# Fitting a helical minibinder to a four-helix bundle

The target is a four-helix bundle protein from Myxococcota, or possibly one domain of it. Its binding site is a largely nonpolar surface formed by neighboring helices.

Target sequence: MLEIYPFILETITLIRPLSKRIFLADPNLAKQLQRAQSSIALNVAEGSYSRGRNQAARFHTAMGSARETLACLEVAAALGQVAPARQQGVRALAASRSYTSHGDSLGTDTAR

Starting design, a 77-residue minibinder: MRLILRDVALVVEALEHPYKTAASKAKIEELEEEMEENGPDEGVAAEIEANKAAVKRNERRADRKERKMAPIIEILN

Structure prediction before any mutation:
Amino acid sequence: MLEIYPFILETITLIRPLSKRIFLADPNLAKQLQRAQSSIALNVAEGSYSRGRNQAARFHTAMGSARETLACLEVAAALGQVAPARQQGVRALAASRSYTSHGDSLGTDTAR
Amino acid sequence: MRLILRDVALVVEALEHPYKTAASKAKIEELEEEMEENGPDEGVAAEIEANKAAVKRNERRADRKERKMAPIIEILN
């Protein structure tokens, strides 16, 4: 059985240097990122030993936490706290944008 | 940064099949409880069998996706 759990842990390891840079600029965003990325691993681990609705709920929460982790990284890049995504990453942001429709165009502290 | 965003997106995709499997198993339990309470029902029994088939399909799909992810995991290690 392939264990997605090791892959999640390796992905978290890759995020660690970015999380440190984000923390220097925006501690609240870094805390959200850290909470979200850890939640992926913890819910997968709990889901692996759960059954029935609890197992489905744990895996569903892990999926939501993974999406939140992605969003935190995208926000950090948009705010210039880390290197911006390249063209392939921009296409991933465009796909996420289809869920929110106008997130980029409205993502400022001002009215526009 | 590009590889990290791709890897997080792959986590979401990889969790879909275990989630669907767990959801279908939970549905089977719910339907079996319904039959215990209300007595035999051919419609409920058919739905149980459909969910059992879905579990098998999702387990096979998870195995196939796992084999496609193996090169990515080796790169990260």
């Amino acid at each position: 059985m392939l264990e997605i759990y090791p892959f999640i842990l390796e992905t978290i390891t890759l995020i660690r240097p970015l999380s440190k840079r984000i923390f220097l600029a925006d501690p609240n965003l870094a805390k959200q990122l850290q909470r979200a990325q850890s939640s992926i691993a913890l819910n997968v681990a709990e889901g692996s030993y759960s059954r029935g609705r609890n197992q489905a709920a744990r895996f569903h929460t892990a999926m939501g936490s993974a999406r939140e982790t992605l969003a935190c990284l995208e926000v950090a890049a948009a705010l210039g706290q880390v290197a911006p995504a390249r063209q392939q990453g921009v296409r991933a942001l465009a796909a996420s944008r289809s869920y929110t429709s106008h997130g980029d165009s409205l993502g400022t502290d001002t009215a526009r | 940064m590009r590889l990290i965003l791709r890897d997080v997106a792959l986590v979401v995709e990889a969790l879909e099949h275990p989630y669907k499997t767990a959801a279908s198993k939970a549905k089977i339990e719910e339907l079996e409880e319904e039959m215990e309470e209300n007595g035999p029902d051919e419609g409920v029994a058919a739905e149980i069998e459909a969910n059992k088939a879905a579990v098998k399909r999702n387990e096979r799909r998870a195995d196939r996706k796992e084999r496609k992810m193996a090169p990515i995991i080796e790169i990260l290690n």

The binder's first helix runs along the site, from target L18 and V82 at one end to target G52 and R53 at the other. Its second helix meets target F7. All structures and binding effects described here are computed rather than measured. Each step adds mutations to the working design, the best so far, and is compared with it.

## Step 1. M1W and E66V

The predicted effect of M1W with E66V on affinity is detrimental. In the starting design, binder M1 rests against target L18 and V82, while binder E66, on the second helix, only grazes target L2 and E3. The variant cannot be placed reliably, so its contacts offer no explanation. The starting design is retained.

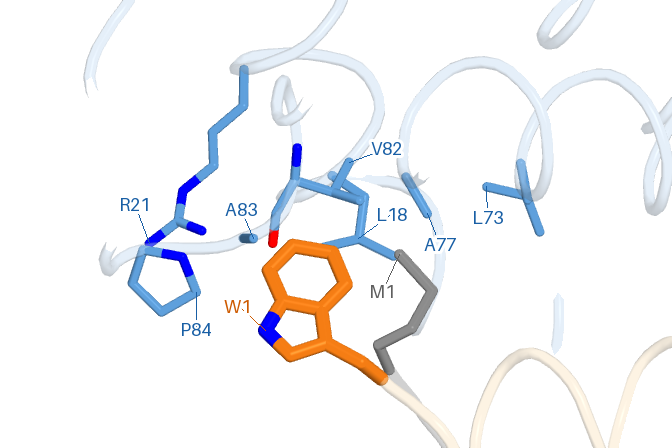
M1W near target L18, L73 and V82, with the old side chain in gray, the new one in orange and target residues in blue. In every panel, a dashed line is a polar contact in that particular model; the text follows the consensus of the predictions, so the two can differ.

## Step 2. L15I and E29K

The L15I, E29K variant should, by prediction, bind less tightly than the working design. On the first helix, binder L15 touches target I4, V44, A62 and M63; isoleucine exchanges target I4 for F59. Binder position 29 has no lasting contact in either form, which suggests that branching near the backbone fits position 15 less well. Neither mutation is kept.

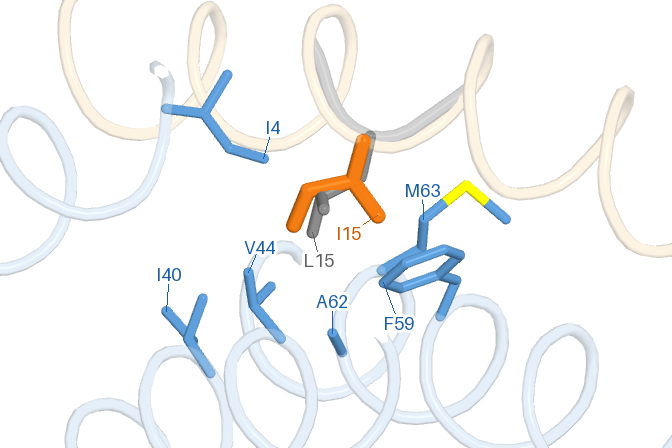
L15I among target I4, V44, F59, A62 and M63, with the old binder superimposed on the new pose.

## Step 3. M1L and V11G

With M1L and V11G, the binder is expected to bind much less tightly. Binder V11, on the first helix, lies against target F7 and I8. Glycine removes that side chain and tends to destabilize helices, a plausible cost. However, the variant has no dependable pose, and the change at the binder's tip may also contribute. Both are dropped.

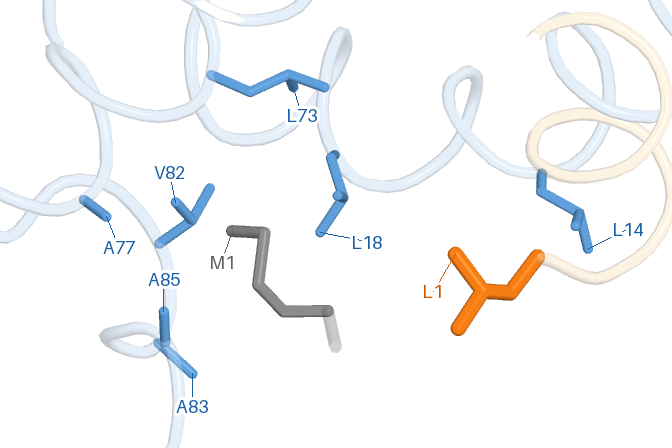
M1L near target L18, L73 and V82, with the variant superimposed on the earlier pose.

## Step 4. P18L and E66L

Following P18L and E66L, the target is predicted to be bound far better than by the working design. Binder P18 touches target F59; leucine keeps this contact and adds target I4. At binder position 66, leucine turns a glancing approach into packing against target E3, I4 and F7. The binder shifts, bringing its A70 to target F7 while its D7 and L10 leave that ring and its I4 leaves target I15.

Removing proline probably steadies the first helix, and leucine should suit a nonpolar patch better than glutamate, but the contributions cannot be separated. Both mutations enter the working design.

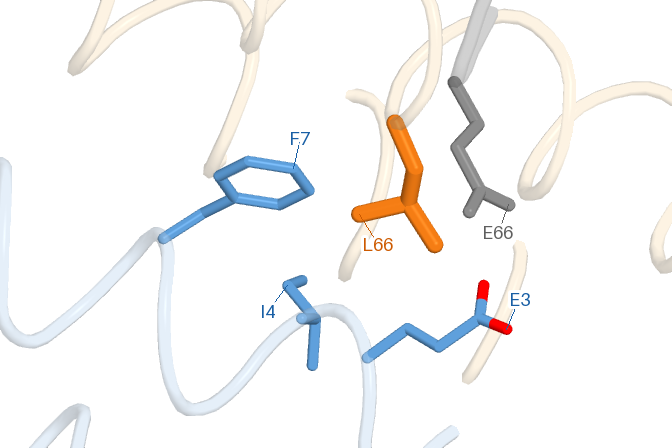
E66L beside target E3, I4 and F7, with the old binder superimposed on the new pose.

## Step 5. R61K and L66H

The computed effect of R61K with L66H on affinity is unfavorable. Binder position 61, on the second helix, remains outside the interface. Histidine at 66 keeps target E3 but loses target I4 and F7, and binder A70 also leaves that phenylalanine as the pose adjusts. A polar ring seems a poor substitute for leucine here, and the pair is discarded.

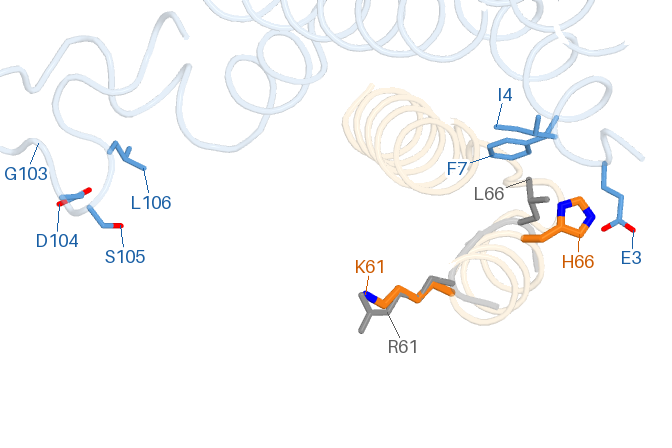
L66H and R61K, with target residues including E3, I4 and F7.

## Step 6. M1L and I73L

The M1L, I73L variant is predicted to bind far less tightly than the working design. Binder M1 now touches target L73 and V82; leucine trades target L73 for P84. On the second helix, leucine at 73 keeps target E10 and adds target F7, and the shifted binder's D7 forms a hydrogen bond to target T11. Losing methionine's flexible reach may outweigh these gains, although either mutation could be responsible. The working design stands.

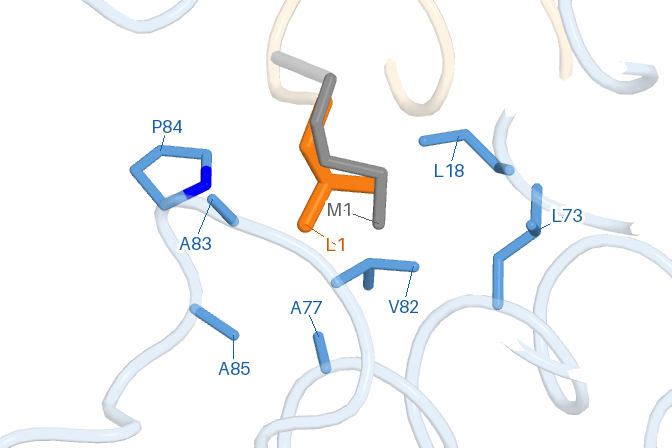
M1L near target L73, V82 and P84.

## Step 7. L15R and R57S

With L15R and R57S, binding is expected to be much weaker. Binder L15 sits among target I4, A62 and M63, whereas binder R57, on the second helix, has no stable partner on the target. No reliable pose emerges, but placing a long, charged side chain in nonpolar surroundings is the likely penalty. Neither mutation is carried forward.

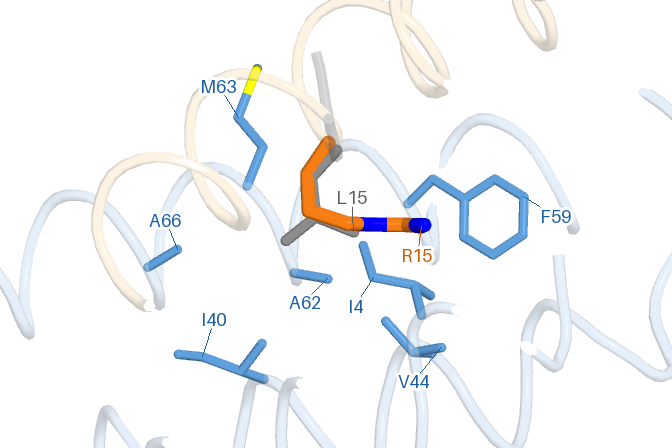
L15R among target I4, V44, A62 and M63, with the variant superimposed on the earlier pose.

## Step 8. L18I and Y19L

Following L18I and Y19L, modelled binding is far worse than for the working design. The binder adopts a different pose: its residue 18 moves from target I4 and F59 to I4 and F7, and its residue 19 leaves target A56, F59 and H60 for A62 and M63. Both first-helix positions lose target F59, suggesting that shape matters here as well as hydrophobicity. The pair is set aside.

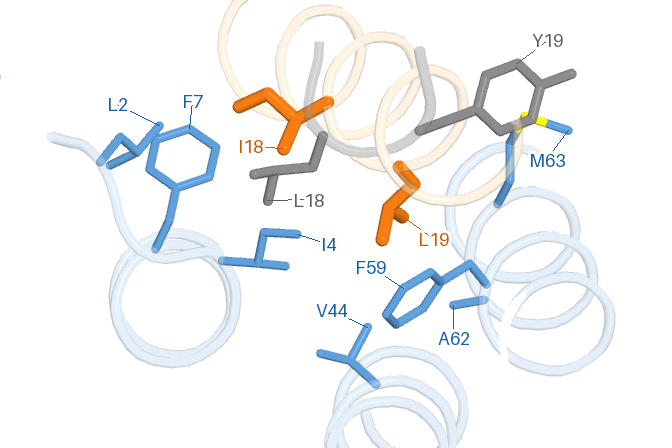
L18I and Y19L with target I4, F7, F59, A62 and M63.

## Step 9. L66V and M69Y

The expected effect of L66V with M69Y on affinity is detrimental. Valine at binder position 66 retains target E3 but loses target I4 and F7, perhaps because it is too short. One helical turn away, binder M69 lies against target F7, which tyrosine merely brushes. The pose shifts, also separating binder L18 from target I4. Neither mutation is kept.

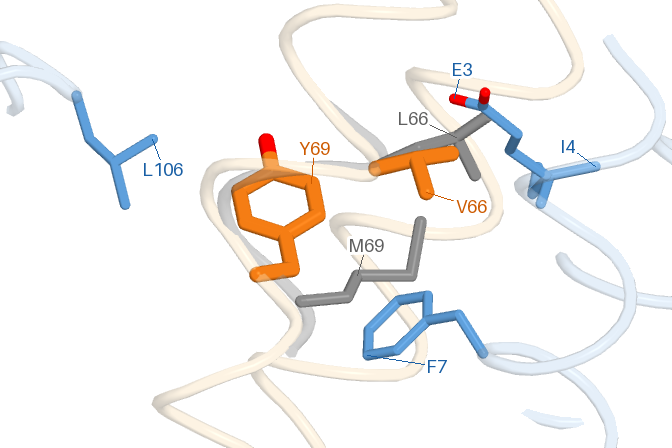
L66V and M69Y near target E3, I4 and F7, with the old binder superimposed on the new pose.

## Step 10. R6D and M69Y

The R6D, M69Y variant is predicted to hold the target less tightly than the working design does. Binder position 6, on the first helix, makes no persistent contact either way. Tyrosine at 69 does reach target F7 this time, but the binder moves, and its M1, L18 and A70 lose target L73, I4 and F7, respectively. Binder D7 and V11 gain contacts, apparently without compensating. The working design is unchanged.

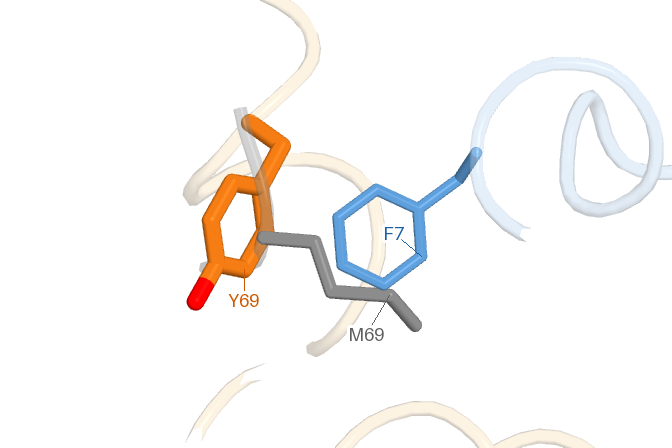
M69Y beside target F7.

## Step 11. E30Y and M69Y

With E30Y and M69Y, the binder is expected to bind far less tightly. Binder E30, on the first helix, forms a salt bridge with target R53. In the shifted variant, that bridge is gone and neither tyrosine engages the target consistently. The decline exceeds those of the other M69Y variants, suggesting that the charge pair is valuable. Both mutations are dropped.

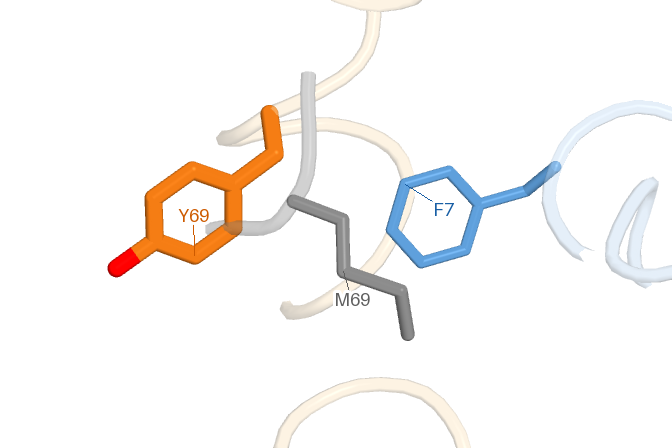
M69Y with target F7.

## Step 12. V12I and R61I

Following V12I and R61I, predicted binding is about as good as before. On the first helix, isoleucine at 12 keeps valine's contacts with target A66 and R67 and adds target L70, while binder position 61 stays uninvolved. A shift takes binder A70 off target F7 and binder I73 off target E10, so gains and losses may cancel. The pair is not adopted.

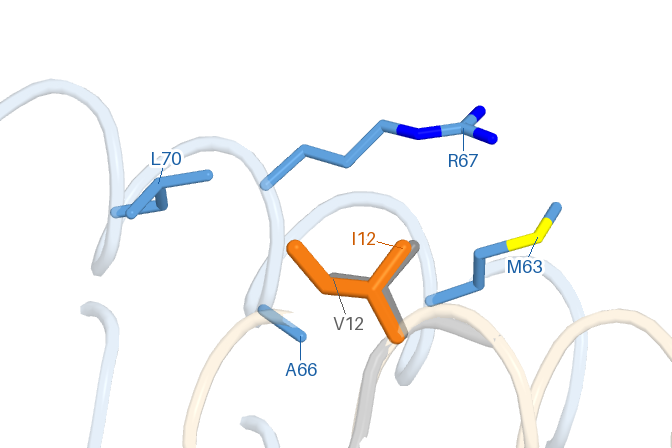
V12I near target A66, R67 and L70, with the old binder superimposed on the new pose.

## Step 13. Y19A and I73L

Little effect on affinity is expected from Y19A with I73L. Alanine at binder position 19 loses target A56 but still touches target F59 and H60, so the aromatic ring appears dispensable. Leucine at 73 again adds target F7. Its tolerance here points toward M1L as the main liability in step 6, without proving it. The working design stays.

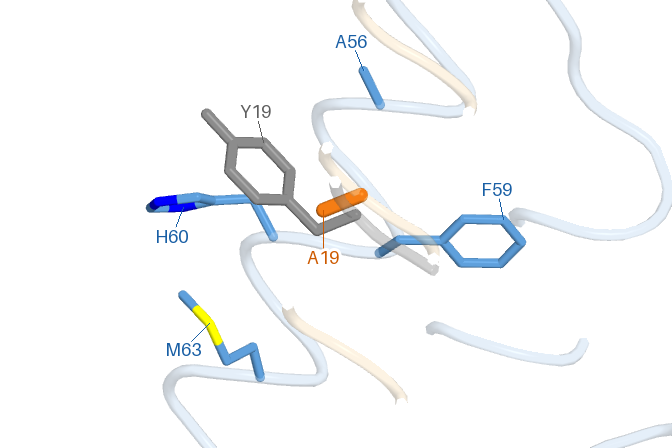
Y19A near target A56, F59 and H60.

## Step 14. Y19F and L76F

The Y19F, L76F variant should have about the same computed affinity as the working design. Phenylalanine at binder position 19 preserves the contacts with target A56, F59 and H60, implying that tyrosine's hydroxyl adds little. Position 76, near the end of the binder's second helix, has no regular contact with either side chain. Neither mutation is retained.

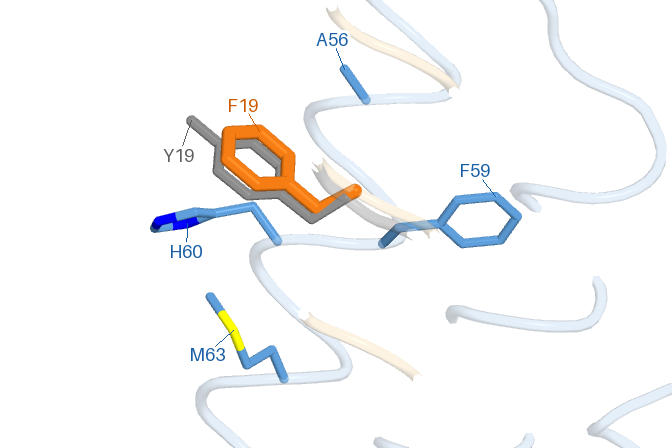
Y19F near target A56, F59 and H60.

## Step 15. V8L and R57L

With V8L and R57L, the binder is expected to bind about as tightly as before. On the first helix, leucine at 8 adds target T11 to valine's partners, target T69 and L70; binder position 57 remains unengaged. The pose adjusts, and binder D7 and V11 meet target F7 as binder L66 and A70 leave it. The extra bulk seems only to redistribute packing, and the working design stands.

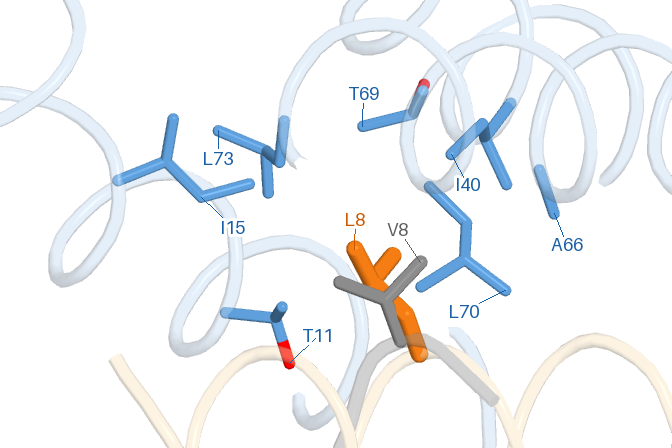
V8L among target T11, T69 and L70.

## Step 16. K68E and L76H

Following K68E and L76H, the target is predicted to be bound about equally well. Neither second-helix position holds a contact before or after, which probably explains why a charge reversal and a polar replacement are tolerated. A shift brings binder V11 against target I8 without evident benefit. The pair is not carried forward.

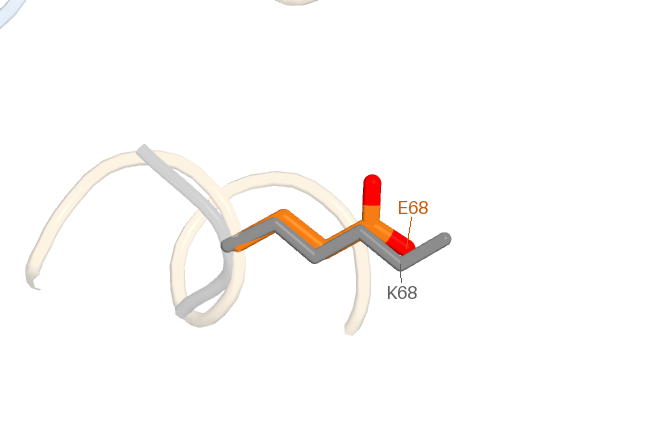
K68E, with the old binder superimposed on the new pose and no target residue near enough to draw.

## Step 17. V11L and A62Q

The predicted effect of V11L with A62Q on affinity is beneficial. In the working design, binder V11 only skims target I4, I8, T11, I40 and A66. The longer leucine settles against target I4, I8 and T11. Glutamine at 62, on the second helix, just grazes target I4, where alanine had no lasting contact. As the pose shifts, binder L18 exchanges target I4 for L2. Better filling at position 11 is the likelier cause, although neither mutation is tested alone. Both are kept.

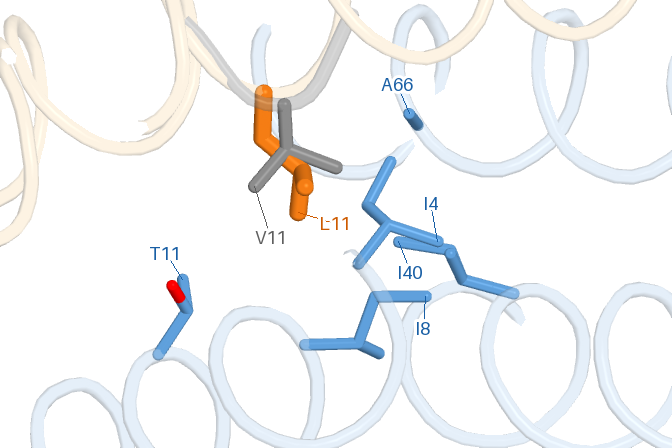
V11L among target I4, I8, T11, I40 and A66.

## What the target wants from a binder

The best design overall combines V11L, P18L, A62Q and E66L. Its interface is modelled with confidence, and it is predicted to bind far better than the starting design.

Final sequence: MRLILRDVALLVEALEHLYKTAASKAKIEELEEEMEENGPDEGVAAEIEANKAAVKRNERRQDRKLRKMAPIIEILN

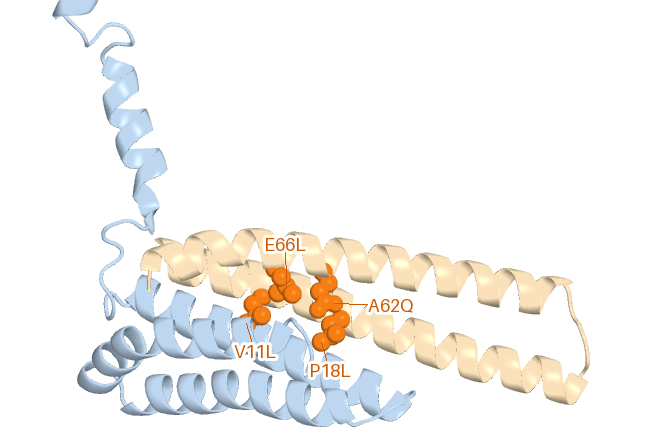
The final complex, with the target in pale blue, the binder in pale orange and side chains that differ from the start as orange spheres.

The predictions favor a nonpolar stripe along the binder's first helix, with leucine at 11 against target I4, I8 and T11, at 15 against target I4, A62 and M63, and at 18 against target L2 and F59. At one end, they favor a flexible methionine at binder position 1, beside target L73 and V82; at the other, glutamate at 30, paired with target R53. On the binder's second helix, leucine at 66 and methionine at 69 cover target F7.

Because the mutations come in pairs, these individual preferences are inferences. Binder positions 8 and 12 appear to accept somewhat larger aliphatic residues, 19 accepts phenylalanine or alanine, and 68 and 76 tolerate changes in charge or polarity. The predictions disfavor variants with leucine or tryptophan at 1, glycine at 11, isoleucine or arginine at 15, proline or isoleucine at 18, a short or polar residue at 66, and tyrosine at 30 or 69. Overall, they favor nonpolar side chains whose length and branching fill the site without displacing their neighbors.